# Reading a Sheet-Binding Interface, One Mutation at a Time

The surface the binder covers is mostly the exposed face and edge of a β-sheet, with several loops beside it. It mixes aromatic and aliphatic side chains with many small polar ones, and has positive lysines and arginines around it. A binder here needs to offer greasy contact, hydrogen bonds and suitable charge, each in its place. The target is a DUF4625 domain-containing protein from a Chitinophagaceae bacterium, and the binder is an 84-residue miniprotein. Every structure and every ranking below is a computer prediction, with no laboratory measurement behind it.

Target sequence: MRYLVIFLCLAISLSACKKKDTAAPVVRVLSPSNDAGFNSGETFTIAVEVSDNELVQGFSFTRINTTNFGLNSNGIFSTEIYNSPERTVGKQIDTIRFNQTLTKSPGASLKYTYSYSFVVKDAAGNKTGESLRIILP

Starting binder sequence: QRKKNFKNKKNYKFSKKTLYKIFKALAKFLKDKKIEIIEFKFEKDKDDSYYRVRIKADADKQEFSDLNDKIQELAMEDALEEDP

Predicted starting complex, target first:
């Protein structure tokens, strides 16, 4: 009787201790390369591999463009922020592909830089971020 | 196709927190500068959002670079926070 209770407590404790040191999800940008250049109005594909030892739940990104325009002047600062919807993944591993078309203001001569922050969430609530920078020369 | 829809009622949670943090960073920056707002635009459609501001300010290149770095930092922090 006593040993059975002790063994059951140990088994429960061991199960609880072992249950999950679930690793954070992994996110890897497959393409394009960081600092890849594209022409204004060109459509390109971003491919991101996401994985988790259990389940990838969600994927989203924030895209930021901050540009100091040389139009006529004088330290004109512009920032543009786009937040994507969260996409449900529901797999241990997936490659997410989506198109982007980025456009400079008409007549702009300065390069534009777009910074992506990709966020992957697993079913346990762990999050991992990864970045990608795109240049419009 | 992205359409202007400033009144999309269900989608504020994905962009509202990030937008608020960006506004706070801009407000700190604006507080100490002579600033002309050239453009301010906010569009929201379902679960996505778009925010743009253009300012003319008596800041130097390094000050604008510091602001940009702060905005990117806030965007990454927000993206890594738990969000249902």
């Amino acid at each position: 009787m006593r040993y059975l209770v002790i063994f059951l407590c140990l088994a429960i404790s061991l199960s609880a201790c072992k249950k999950k040191d679930t690793a954070a999800p992994v996110v890897r940008v497959l393409s394009p390369s960081n600092d890849a250049g594209f022409n204004s109005g060109e459509t390109f594909t971003i491919a991101v591999e996401v994985s988790d030892n259990e389940l990838v739940q969600g994927f989203s990104f924030t895209r930021i463009n901050t540009t100091n325009f040389g139009l006529n002047s004088n330290g004109i600062f512009s920032t543009e922020i786009y937040n994507s919807p969260e996409r449900t993944v529901g797999k241990q591993i997936d490659t997410i592909r989506f198109n982007q078309t980025l456009t400079k203001s008409p007549g702009a001569s300065l390069k534009y830089t777009y910074s992506y922050s990709f966020v992957v969430k697993d079913a346990a609530g762990n999050k991992t971020g990864e970045s990608l920078r795109i240049i419009l020369p | 196709q992205r359409k202007k829809n400033f009144k999309n009622k269900k989608n504020y949670k994905f962009s509202k927190k990030t937008l608020y943090k960006i506004f706070k960073a801009l407000a700190k920056f604006l507080k100490d500068k002579k600033i002309e707002i050239i453009e301010f635009k906010f569009e929201k459609d379902k679960d996505d959002s778009y925010y743009r501001v253009r300012i003319k300010a008596d800041a130097d290149k390094q000050e604008f670079s510091d602001l940009n770095d702060k905005i990117q930092e806030l965007a990454m922090e927000d993206a890594l926070e738990e969000d249902p």

Each candidate changes the template, meaning the best-ranked design so far. The starting design is the first template, and the model does not place it on the target with any certainty, so its own contacts cannot be read.

## Candidate 1

Q: Binder residue E81 sits in a loop just after the second helix. Its contacts in the template are unreadable. What does the mutation E81Q do?

A: Predicted binding is essentially unchanged, and the template stays as it is. Q81 makes a hydrogen bond to the target's K127 through its backbone. Since the side chain is not what makes that bond, swapping it may matter little.

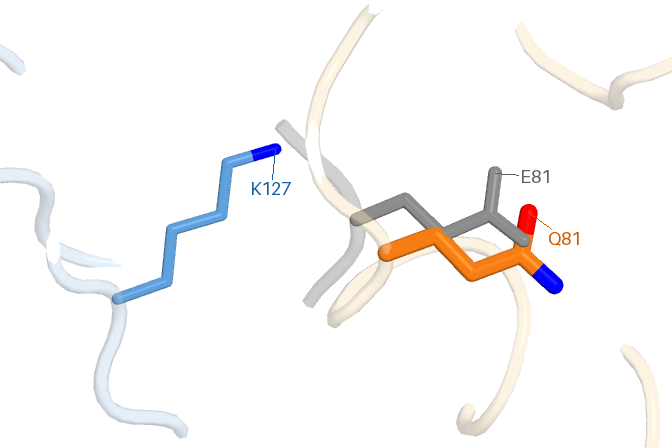
Close-up of E81Q, with the old side chain gray, the new one orange and the target's K127 blue. The close-ups each come from a single predicted structure, whose polar contacts are dashed; some don't hold up in repeat predictions, and the text doesn't count them.

## Candidate 2

Q: F64 lies on the binder's second helix, again with no readable contacts. What follows from F64K?

A: The candidate ranks higher, and K64 is carried into the template. The new lysine rests against the target's F77. A plausible reason is that its long carbon chain can cover the ring while its charged end stays in water.

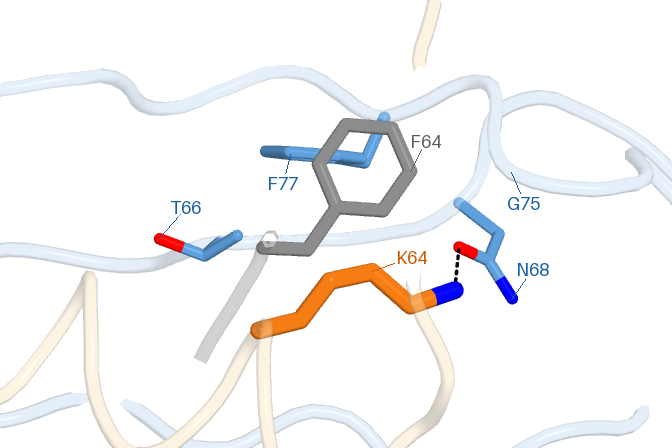
Close-up of F64K beside the target's T66, N68, G75 and F77.

## Candidate 3

Q: Y12, in a binder loop, lies against the target's N83. How does Y12L fare?

A: It comes out behind in the prediction, so Y12 stays. The model gives no dependable placement for this variant, so new contacts cannot be described. Leucine is smaller and has no polar group, which probably makes it a poorer neighbor for an asparagine.

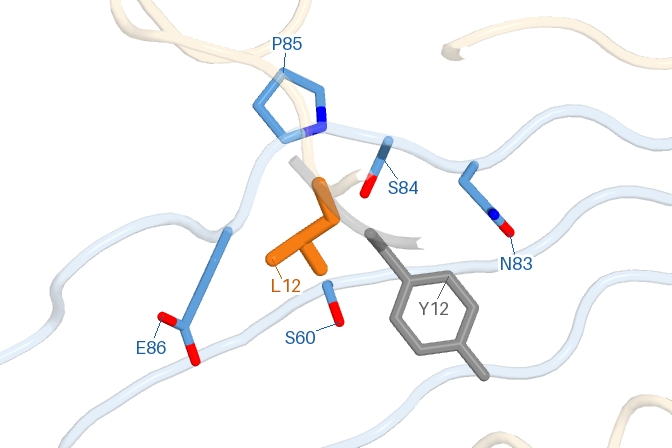
Close-up of Y12L near the target's S60, N83, S84, P85 and E86.

## Candidate 4

Q: Two mutations come together, K4Y and A57G, both in binder loops. K4 has no lasting contact with the target, while A57 pairs backbone to backbone with the target's G75. What is the joint effect?

A: The pair is predicted to boost binding, and both join the template. Y4 lies against the target's R87 and I96, hydrogen-bonds to D94 and pairs through its backbone with R97. G57 keeps the bond to G75. Elsewhere, binder I71 reaches T79 and Q72 bonds to S115, while R2 is no longer close to the like-charged R87 and binder N68 loses its contact with T66. Tyrosine probably suits this spot better than lysine, whose positive charge would sit near two arginines, but the gain cannot be divided between the mutations.

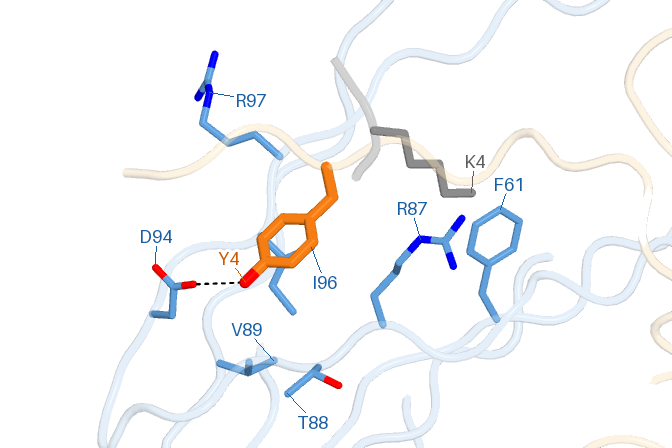
Close-up of K4Y among the target's F61, R87, T88, V89, D94, I96 and R97.

## Candidate 5

Q: In the new template Y12 still lies against the target's N83 and also bonds to it through its backbone. Does a larger aromatic, Y12W, serve as well?

A: Predicted binding is sharply reduced, and the template keeps Y12. No reliable pose emerges, so the contacts do not explain the fall. Tryptophan's extra bulk may not fit where tyrosine does.

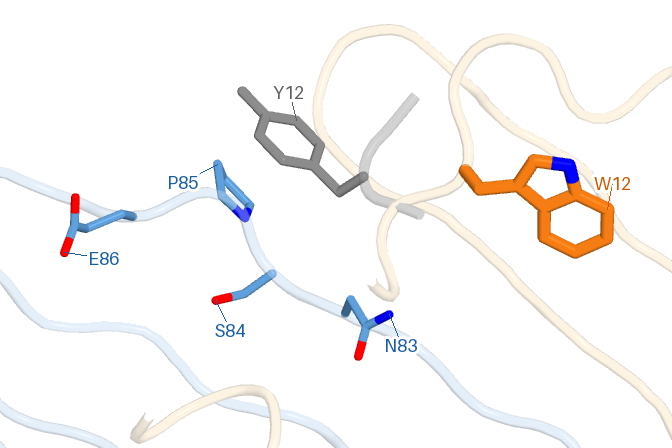
Close-up of Y12W, laid onto the earlier design's pose, near the target's N83, S84, P85 and E86.

## Candidate 6

Q: The same residue, with the same two contacts to N83, now becomes small and polar: Y12S. What happens?

A: This candidate ranks far lower and is not kept. Again the model settles on no trustworthy pose. Serine keeps a hydroxyl but gives up the ring, so lost contact area is a likely cause.

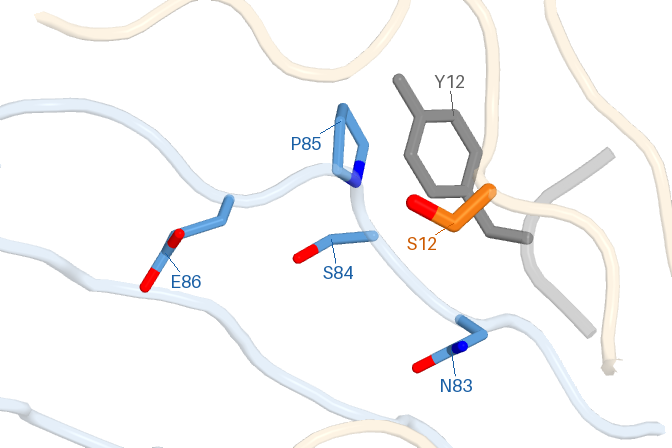
Close-up of Y12S near the target's N83, S84, P85 and E86.

## Candidate 7

Q: Three mutations arrive together: Y12F, D48R and V53T. Y12 has its two contacts with N83. On the binder's second strand, D48 hydrogen-bonds to the target's Y82 and lies against it, and V53 pairs backbone to backbone with T79. What is the result?

A: The set is expected to reduce affinity by a wide margin, and the template is unchanged. None of the new residues can be placed confidently. D48R reverses a charge at a working contact, which may contribute, but nothing here separates the three effects.

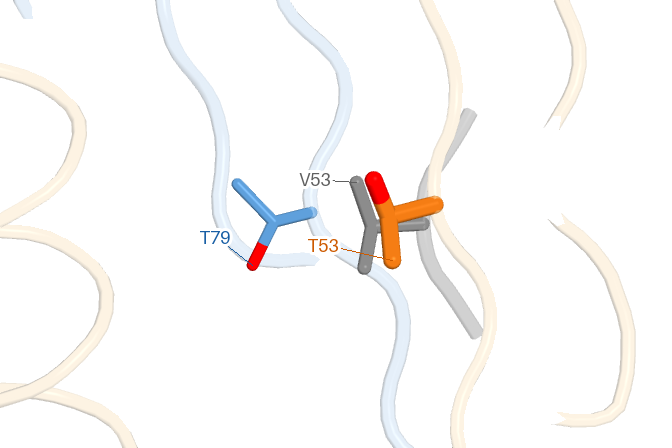
Close-up of V53T beside the target's T79.

## Candidate 8

Q: R54H and K64R are tried together. R54, on the second strand, only grazes the target's F77 and S78. K64 lies against T66 and F77 and hydrogen-bonds to the target's N68. Is the pair an improvement?

A: It ranks lower, and neither mutation is kept. H54 gains firmer contact with S78, and R64 touches the target's N68 and F77 but gives up T66 and the hydrogen bond. Binder N68 touches T66, yet both it and Q72 lose their bonds to S115. Those missing polar contacts may account for the result, though the two mutations are not tested apart.

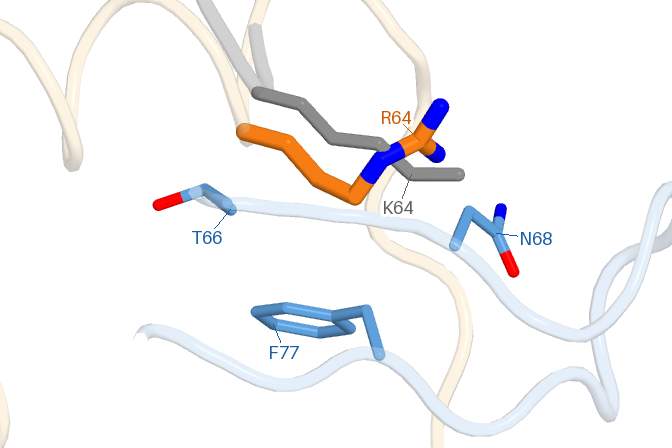
Close-up of K64R beside the target's T66, N68 and F77.

## Candidate 9

Q: F6, in the binder's first loop, touches the target's F59, F61, S84, P85, R87 and F98, and its backbone bonds to Y82. What does F6W do?

A: It is predicted to diminish binding, and F6 remains. The whole pose shifts and W6 holds no lasting contact. G57 loses its pairing with G75, K64 loses T66, and binder N68 trades its bond to S115 for contact with T66. Tryptophan is larger than phenylalanine and perhaps cannot take up the same space.

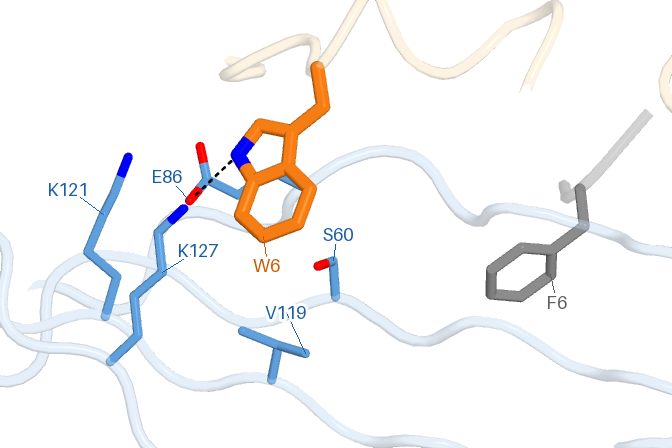
Close-up of F6W, with the old binder laid onto the new pose, near the target's S60, E86, V119, K121 and K127.

## Candidate 10

Q: F6H is paired with N68Q. F6 has the contacts just described. Binder N68, on the second helix, lies against the target's I64 and N65 and hydrogen-bonds to T66 and S115. How does the pair fare?

A: Predicted binding is much reduced, so both old residues stay. The variant has no dependable pose. Histidine is more polar than phenylalanine and probably suits the target's aromatic cluster less well, but the share owed to N68Q is unknown.

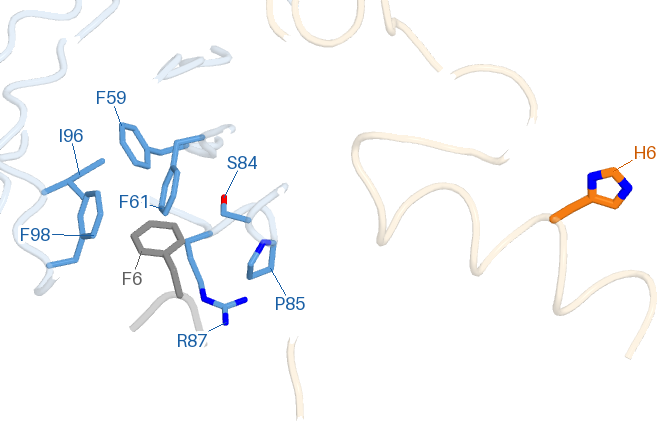
Close-up of F6H, laid onto the earlier design's pose, near the target's F59, F61, S84, P85, R87, I96 and F98.

## Candidate 11

Q: Binder N68, with the same contacts to I64, N65, T66 and S115, changes alone: N68H. What does the ring do?

A: The candidate comes out far ahead in the prediction, and H68 enters the template. It keeps every contact of the asparagine and also lies against S115. L80 gains V119, although K64 loses T66, Q72 loses its bonds to S115 and the backbone of Y116, and R2 now sits near the like-charged K91. Histidine likely helps by adding surface while remaining able to hydrogen-bond.

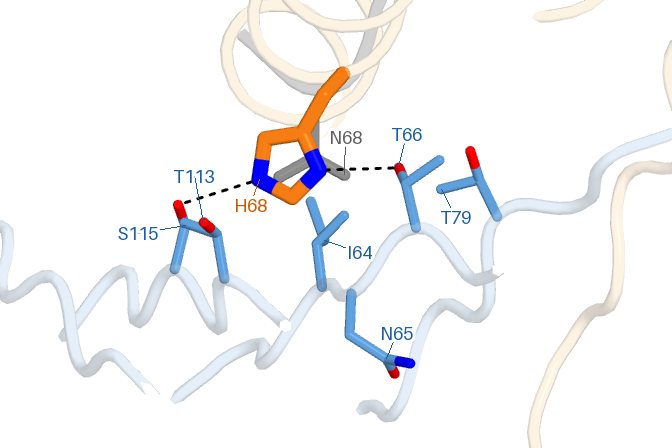
Close-up of N68H among the target's I64, N65, T66, T79, T113 and S115.

## Candidate 12

Q: Three loop mutations come together: R2K, F6G and Y12S. R2 forms a salt bridge with the target's D94 but sits near K91. F6 touches F59, F61, S84, P85, R87, I96 and F98, with a backbone bond to Y82. Y12 lies against N83. What is the net effect?

A: The set ranks higher, and all three are carried forward. K2 has no lasting contact and G6 merely grazes Q57, while S12 touches N83 and bonds to it through its backbone. Y4 leaves R87, D94 and I96 for L55 and Q57, and K7 gains a backbone bond to Q57. Small, flexible glycine may let the loop settle differently. Y12S alone ranks far lower in an earlier template, so its value appears to depend on its surroundings, and no single mutation earns the credit.

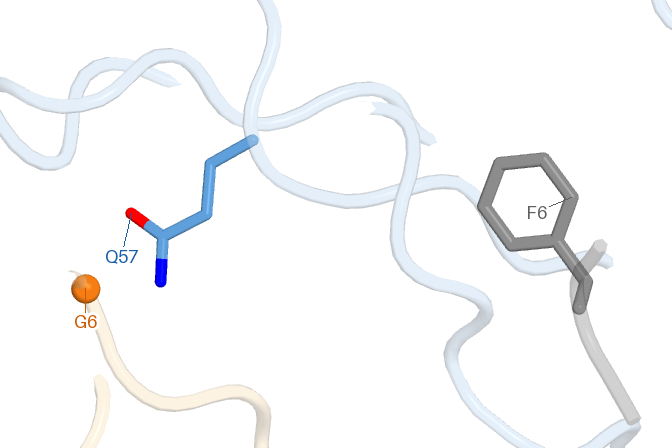
Close-up of F6G, with the old binder laid onto the new pose, beside the target's Q57.

## Candidate 13

Q: A59, in a binder loop, lies against the target's F77. Does the longer side chain of A59M help?

A: It is expected to reduce affinity strongly, and A59 stays. M59 still touches F77, but Y4 loses L55 and Q57, and K7 loses its bond to Q57. The added bulk may disturb the fit, though the contacts do not show how the effect reaches that distant loop.

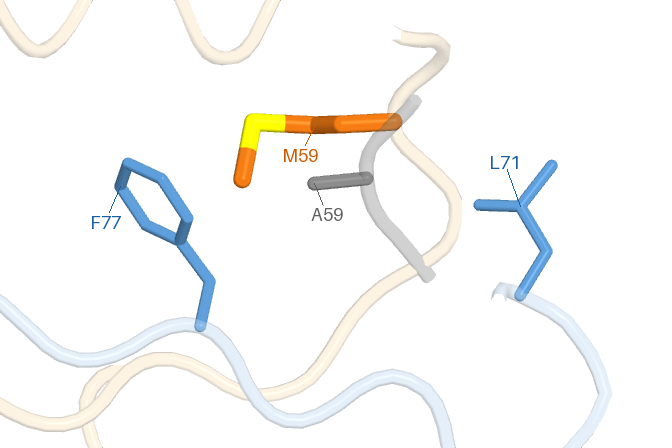
Close-up of A59M beside the target's L71 and F77.

## Candidate 14

Q: S49, on the second strand, pairs backbone to backbone with the target's N83 and also hydrogen-bonds to it with its side chain. What does S49N change?

A: Predicted binding is greatly reduced, and the template keeps S49. N49 holds no lasting contact. Y50 gains Y82, but Y4 loses Q57, K7 loses its bond there, and N8 loses its hydrogen bond to T88. Asparagine is also polar, so its larger size is the likelier problem.

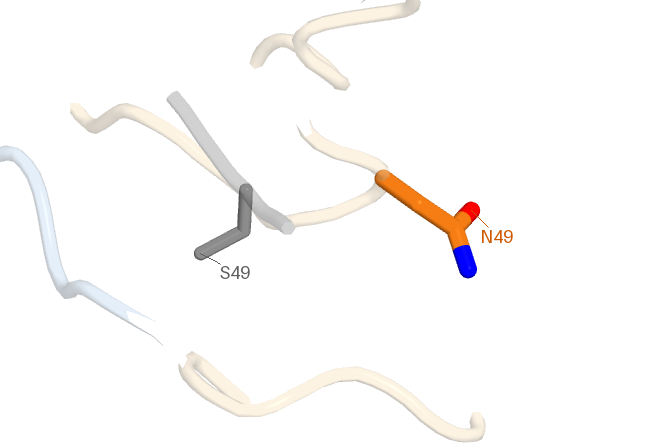
Close-up of S49N, with the old binder laid onto the new pose and no target residue close enough to be drawn.

## Candidate 15

Q: Next along that strand, Y50 hydrogen-bonds to the target's E80 and lies against it. What does Y50L do?

A: The candidate ranks lower, and Y50 is retained. L50 turns up against Y82 instead. K7 loses its bond to Q57, and N8 loses both E86 and T88. Leucine's side chain cannot hydrogen-bond to E80, which probably costs something.

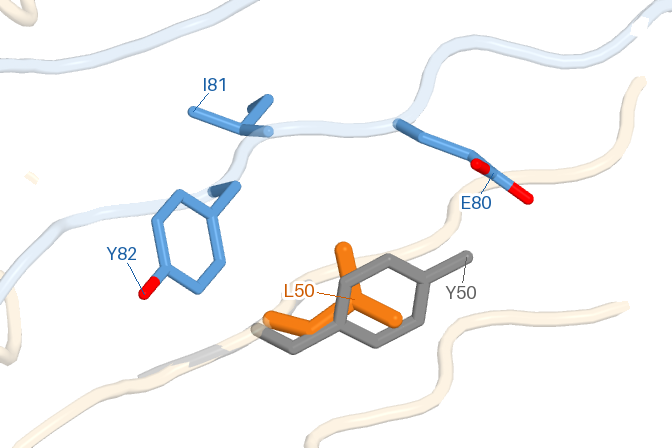
Close-up of Y50L near the target's E80, I81 and Y82.

## Candidate 16

Q: Q1G, S49N and A79L come together. Q1 only grazes the target's K91, S49 has its two bonds to N83, and A79, on the second helix, touches V119 and bonds to K127 through its backbone. What happens?

A: The trio comes out far behind, and the template stands. The pose shifts: G1 has no lasting contact, N49 merely grazes I81, Y82 and N83, and L79 keeps both of A79's contacts. Y50 gains Y82, while Y4 loses L55 and Q57 and K7 loses its bond to Q57. S49N alone also ranks far lower, so it is a likely contributor; the other two are not isolated.

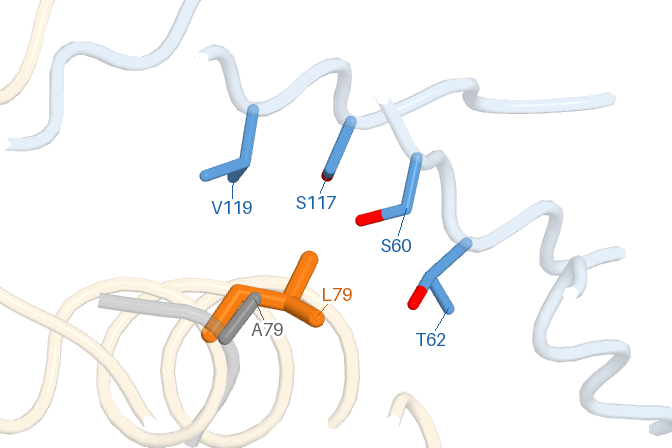
Close-up of A79L near the target's S60, T62, S117 and V119.

## The best design

The best-ranked design is candidate 12, predicted to bind far better than the start. It carries R2K, K4Y, F6G, Y12S, A57G, F64K and N68H.

Final binder sequence: QKKYNGKNKKNSKFSKKTLYKIFKALAKFLKDKKIEIIEFKFEKDKDDSYYRVRIKGDADKQEKSDLHDKIQELAMEDALEEDP

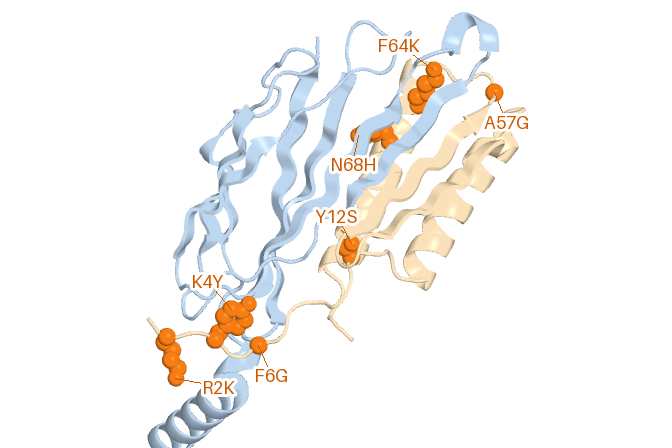
The whole final complex, target pale blue and binder pale orange, with the side chains that differ from the start shown as orange spheres.

## What this target wants from a binder

The predictions favor a strand that pairs with the target's edge. S49, Y51, V53, I55 and G57 bond backbone to backbone with N83, I81, T79, F77 and G75. Position 49 favors small, polar serine over asparagine, and position 50 favors a tyrosine that can reach E80 over leucine.

The second helix favors mixed chemistry. Histidine at 68 meets I64, N65, T66 and S115, and is the clearest single gain. Lysine at 64 covers F77. I71, M76, A79 and L80 supply greasy contact, Q72 bonds to S117, and D83 forms salt bridges with K121 and K127.

In the loops, tyrosine at 4 touches L55, Q57, T88 and G90, though its benefit was seen only alongside A57G. Glycine at 6 and serine at 12 are favored only as part of a set: serine fails alone in an earlier template, as do leucine and tryptophan.

What to avoid, on these predictions, is added bulk at 49 and 59, and tryptophan at 6. Reversing the charge at 48 is a suspect, not a proven fault, because it was tried only in company.